User: The target is arsenate reductase.

Target sequence: MAKKTIYFLCTGNSCRSQMAEGWAKKYLGDEWEVRSAGIEAHGLNPNAVKAMKEAGIDISVQKSETIDQEFLNNATLAVTLCGDAKDRCPVTPPHVKREHWGFDDPAKAEGTEEEVWKVFQRVRDEIGERIKRFAETGE

Starting nanobody, numbered sequentially: EVQLVESGGGLVQTGDSLRLSCAASGSISSGYFMAWFRQAPGKQRELVARVFSSGHTYYADFAKVRFTISRDTAKQTVYLQMSSLRPEDTAVYYCAVEYGIYDYWGQGTQVTVSS

Computed backbone of the complex, before any changes:
């Protein structure tokens, strides 16, 4: 049986797309194959791991990778999570549905350690809600 | 620890309305969802409706027209307004708080709809 596939993309594949991969593996179930990638591979951000662990989701085993063109070309849905990834994503065949779900970059948050941490938590939760809504509605 | 207290269930007649309430106590991380499920005798528990942290809602098909879910975030409370009740709506209605992999459940409140 062919699974549906979803590919979450951001610039570095370190925070937002990693969080999205974690949430989607939880919410979309076995009918979906879920992966994430970046224009570049900047490594998995430790604060993203900690933030997802608070929600009970272990993303520490996930890898920071650049885009796999074959997977992208065969995706059911490709989702960009930042404007840079939206602008720089490789061209896809017409059958690949493309969407943009933009979120703040928590790695670029400024302020006290506590203020930066709250940005990670907020972005984590915004991504989680968006994916849960997608899981229930298809959109 | 999170505790959920449901209220508003009871015995009503076909065509009546009921409003269920559920208050969550305890400290809950932001970004949680609240939902109503129901379980009729001999059936599996099923989702009735969910309200997301953002205020977006989702309804099971049977609930879309007759039921309305809402929340009061300041009170950590979710409501289910049920109208035009039918005997097939008879069930134990459960409140849930959902966050990540964590689900918290109330004890349930019985709704019985007589003909």

Model: All structures and effects on binding here are computed predictions, not measurements.

User: What does Phe52His+Gly100Glu do to the nanobody?

Model: Predicted affinity decreases sharply. Phe52 in CDR2 lies against the target's Glu129, Lys132 and Arg133, while Gly100 in CDR3 grazes Trp23, Lys26, Tyr27 and Ala55. The variant has no reliable docking position. A more polar ring may pack less well, or glutamate may crowd a tight spot.

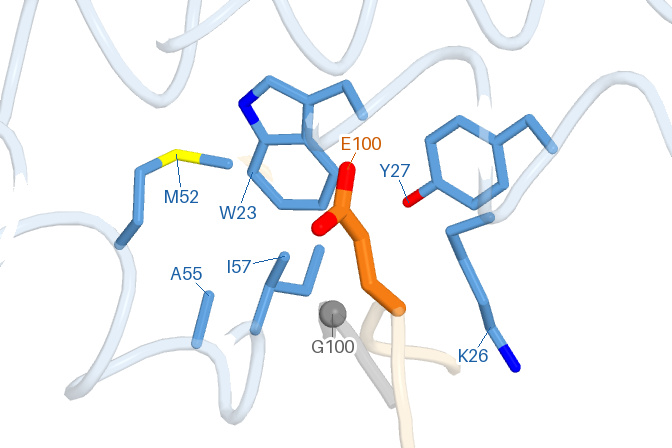
Gly100Glu is overlaid on the parent pose near target Trp23, Lys26 and Tyr27, with old side chains gray, new ones orange and target residues blue. These views use one predicted model apiece and draw its polar contacts as dashes; the text counts only contacts that most of the models share.

User: What about Gly31Leu?

Model: It brings a large predicted loss. Gly31 in CDR1 only brushes the target's Asp125, yet with leucine no dependable complex emerges. The loop may need glycine's small size or backbone flexibility.

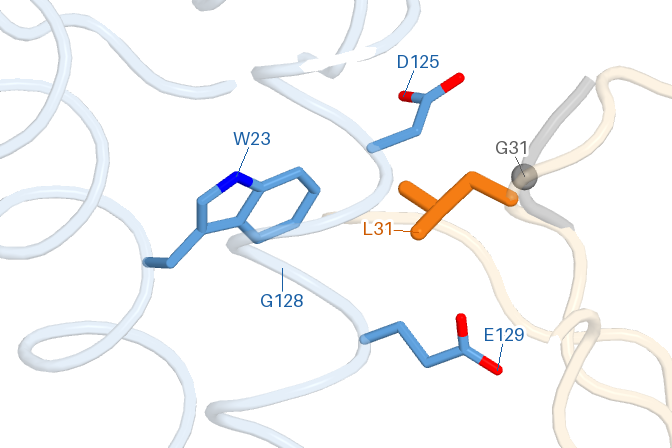
Gly31Leu is shown with target Trp23, Asp125, Gly128 and Glu129.

User: And Tyr58Ser+Tyr99Glu?

Model: This is a much poorer predicted binder. Tyr58 in CDR2 rests on the target's Glu136 and Thr137, and Tyr99 in CDR3 contacts Ala55 and hydrogen-bonds to Arg124. Without both rings the placement becomes uncertain, plausibly through lost packing at both ends of the interface.

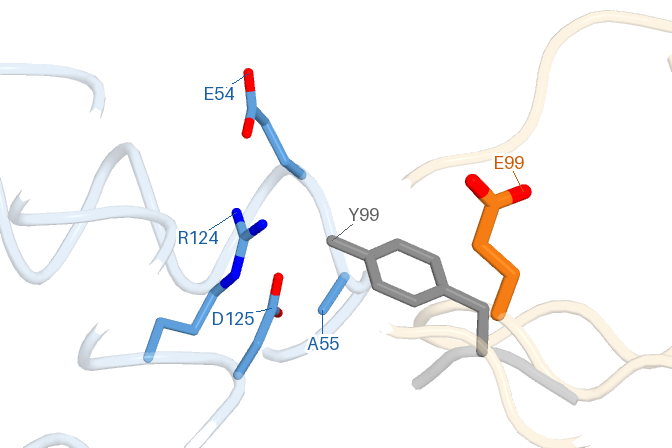
Tyr99Glu is overlaid on the parent pose near target Glu54, Ala55, Arg124 and Asp125.

User: How does Phe52Asn+His56Tyr fare?

Model: The predicted effect is strongly negative, with no settled binding mode. In the parent sequence, Phe52 and its CDR2 neighbor His56 both lean on the target's Arg133. Asparagine probably covers less of that helix, though the tyrosine could also be responsible.

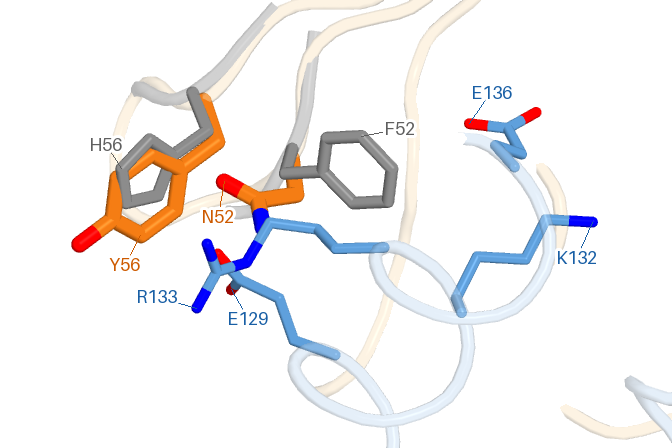
Phe52Asn+His56Tyr is overlaid on the parent pose near target Glu129, Lys132 and Arg133.

User: What happens with Phe33His+Phe52Glu?

Model: Predicted affinity falls steeply, and the docking is unresolved. Phe33 in CDR1 joins Phe52 against the target's Glu129 and Lys132. Though charged, these residues have hydrocarbon stems that suit nonpolar rings. The changes likely weaken that packing, and put an acid near Glu129.

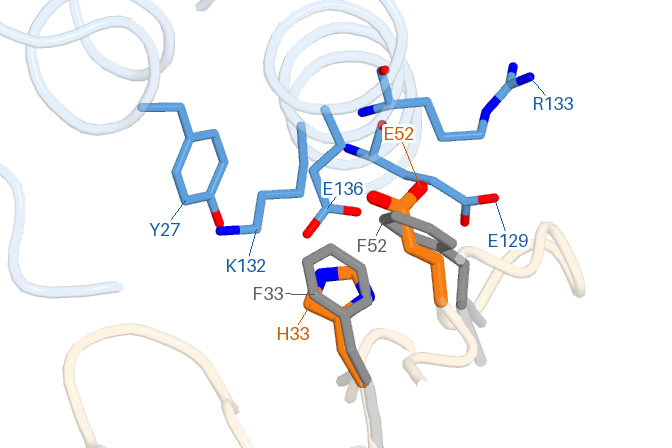
Phe33His+Phe52Glu is overlaid on the parent pose near target Glu129, Lys132 and Glu136.

User: And Phe52Tyr?

Model: Predicted affinity increases. Tyrosine keeps the ring against the target's Glu129, Lys132 and Arg133 and adds a hydrogen bond to Glu136, which may contribute. This variant becomes the parent sequence.

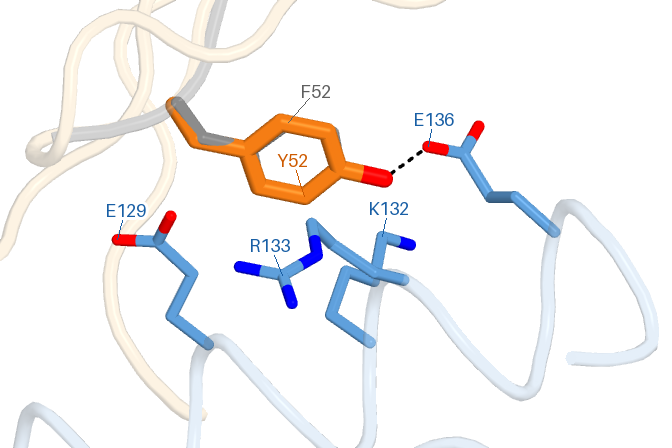
Phe52Tyr is shown with target Glu129, Lys132, Arg133 and Glu136.

User: What does Arg50Glu do?

Model: There is a large predicted loss. Arg50 in CDR2 forms a salt bridge with the target's Glu136 but sits near the like-charged Lys132. With glutamate, no convincing complex forms. Trading the bridge for repulsion from Glu136 apparently outweighs any attraction to Lys132.

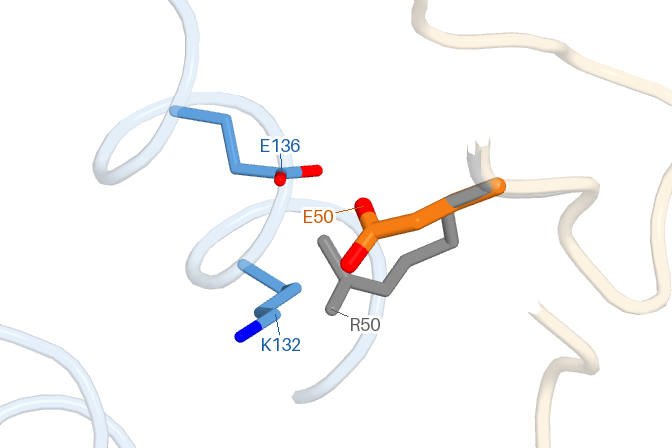
Arg50Glu is overlaid on the parent pose near target Lys132 and Glu136.

User: How about Ser30Gly+Ser53Ala?

Model: The variant is a better predicted binder. Position 30 in CDR1 only skims the target's Asp125, before and after. In CDR2, Ser53's hydrogen bond to Glu129 gives way to one from Ala53's backbone, and the binder's Gly31 gains a backbone bond to Asp125. The loops may settle closer to the helix, but neither change can be credited alone. Both carry forward.

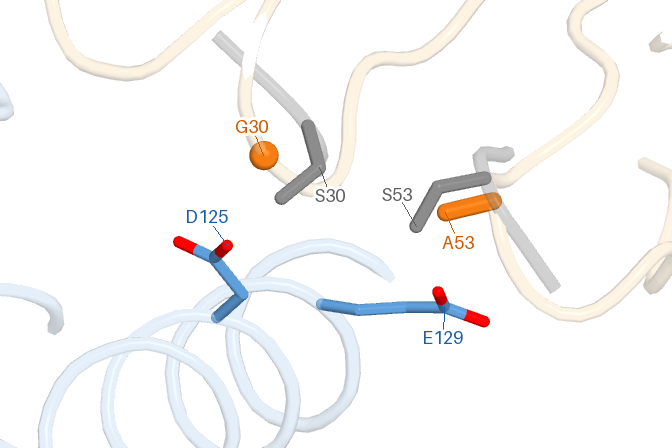
Ser30Gly+Ser53Ala is shown with target Asp125 and Glu129.

User: What about Tyr99Phe?

Model: The predicted effect is positive. The hydrogen bond to the target's Arg124 disappears, and the ring instead packs against Ala55 and Arg124. The binder's Ser29 also gains a hydrogen bond to target Glu54. The site seems to favor a nonpolar ring, and Phe99 joins the parent sequence.

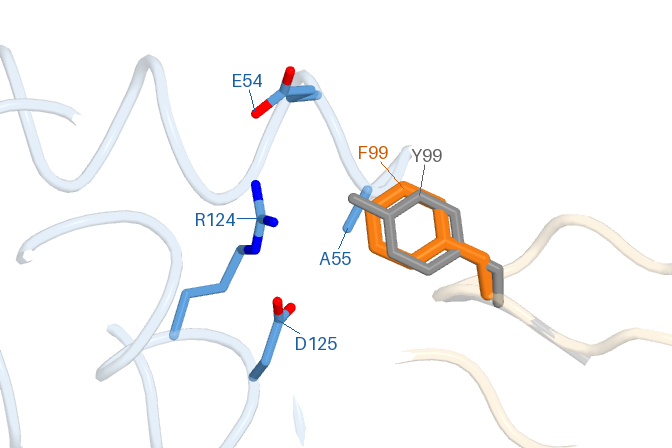
Tyr99Phe is shown with target Glu54, Ala55, Arg124 and Asp125.

User: And His56Gly+Tyr102Thr?

Model: Predicted affinity decreases greatly. The binder's His56 rests on target Arg133, and Tyr102 in CDR3 on target Ala55 and Gly56. Neither replacement keeps a consistent contact, probably being too short, and the bond from Ser29 to Glu54 is lost too. Each change's share is unknown.

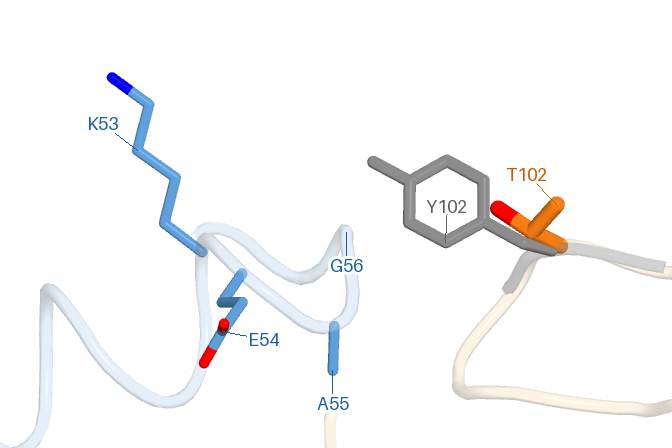
Tyr102Thr is shown with target Glu54, Ala55 and Gly56.

User: What comes of Phe99Met+Gly100Asp?

Model: A large predicted loss follows, leaving the placement uncertain. Methionine removes the flat ring from the target's Ala55 and Arg124, while aspartate puts a charge where glycine skirts Trp23, Tyr27 and Ala55. Both acids tried at position 100 accompany losses, but neither is tested alone.

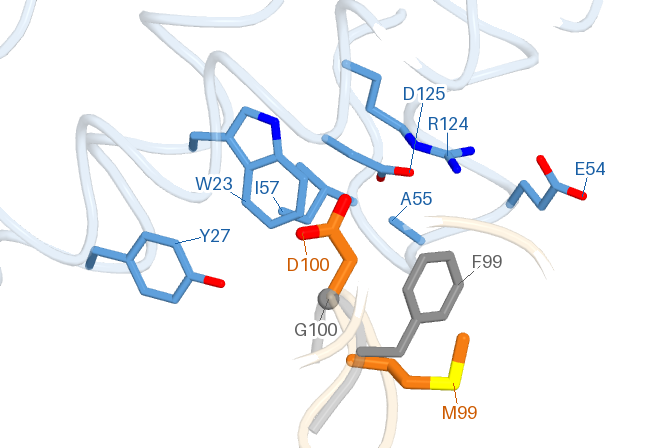
Phe99Met+Gly100Asp is overlaid on the parent pose near target Trp23, Tyr27, Ala55 and Arg124.

User: How does Ile101Trp fare?

Model: It is a far poorer predicted binder. Ile101 in CDR3 packs against the target's Lys26 and Gly56 and shares a backbone-to-backbone hydrogen bond with Ala55. Tryptophan contacts Gly56 and Ile57 and bonds to Gly56's backbone, but the Lys26 contact, the Ala55 bond and Ser29's bond to Glu54 all go. Its bulk probably shifts the loop.

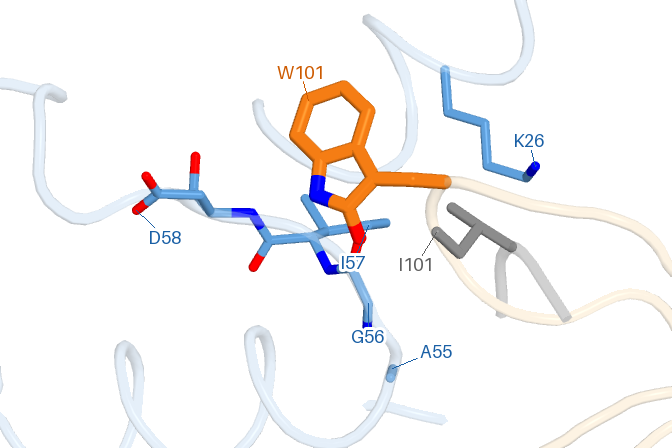
Ile101Trp is shown with target Lys26, Ala55, Gly56 and Ile57.

User: And Gly31Ala?

Model: The predicted effect is strongly negative. Gly31's backbone bonds to the target's Asp125 in the parent sequence, and one added methyl leaves no trustworthy docking. Together with the leucine result, this suggests a lack of room or a backbone shape that favors glycine.

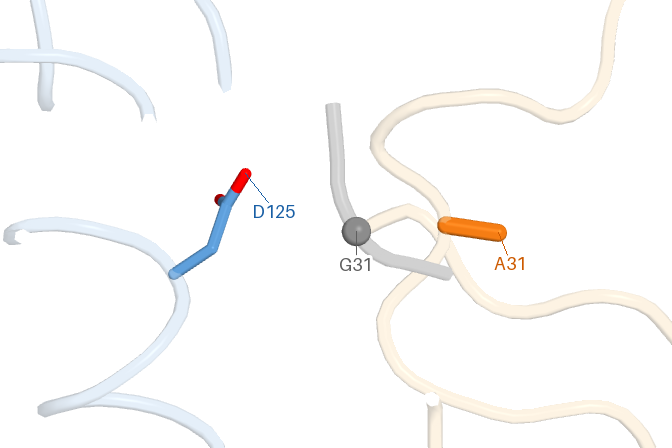
Gly31Ala is overlaid on the parent pose near target Asp125.

User: What does Tyr52Phe do?

Model: Predicted affinity is essentially unchanged. The hydrogen bond to the target's Glu136 goes, while packing on Glu129, Lys132 and Arg133 stays. The ring therefore seems to matter more than the hydroxyl, and the contacts don't explain why tyrosine helped earlier. The parent sequence keeps Tyr52.

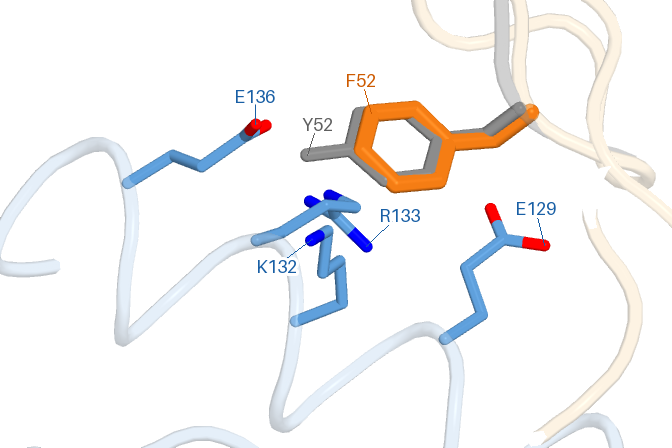
Tyr52Phe is shown with target Glu129, Lys132, Arg133 and Glu136.

User: And Tyr52Arg?

Model: Predicted affinity drops sharply, with no well-defined complex. Arginine could pair with the target's Glu129 or Glu136, but it gives up the ring's packing and brings positive charge beside Lys132 and Arg133, which may explain the loss.

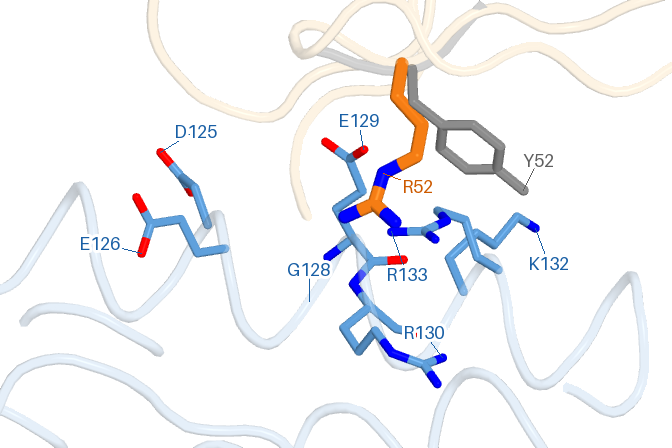
Tyr52Arg is overlaid on the parent pose near target Glu129, Lys132 and Arg133.

User: Which design is best overall, and what does this target want?

Model: The best carries Ser30Gly+Phe52Tyr+Ser53Ala+Tyr99Phe. It is a much better predicted binder than the start, with a confidently modelled interface.

Final sequence: EVQLVESGGGLVQTGDSLRLSCAASGSISGGYFMAWFRQAPGKQRELVARVYASGHTYYADFAKVRFTISRDTAKQTVYLQMSSLRPEDTAVYYCAVEFGIYDYWGQGTQVTVSS

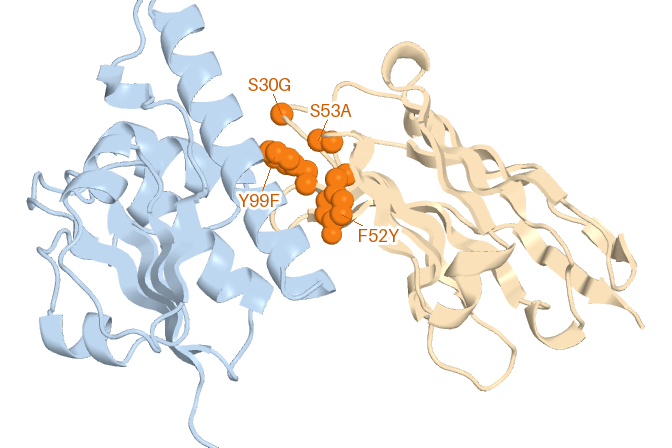
The final complex shows the target in pale blue, the binder in pale orange and the changed side chains as orange spheres.

Along the target helix from Asp125 to Thr137, the predictions favor aromatic packing with well-placed polar partners. The binder needs tyrosine or phenylalanine at 52 and a positive Arg50 facing Glu136. Phe33, His56 and Tyr58 extend the packing, though none is tested alone. Gly31 bonds to Asp125, helped perhaps by Gly30, while Ala53's backbone and Ser54 bond to Glu129.

Around the target's Ala55, they favor nonpolar Phe99, the compact Ile101 with its backbone bond, and Tyr102, with Ser29 reaching Glu54 nearby.

They disfavor enlarging Gly31, an acid at 50, arginine at 52 and tryptophan at 101. On the weaker evidence of paired changes, they also argue against acids at 100 and against replacing the interface rings with smaller or more polar side chains.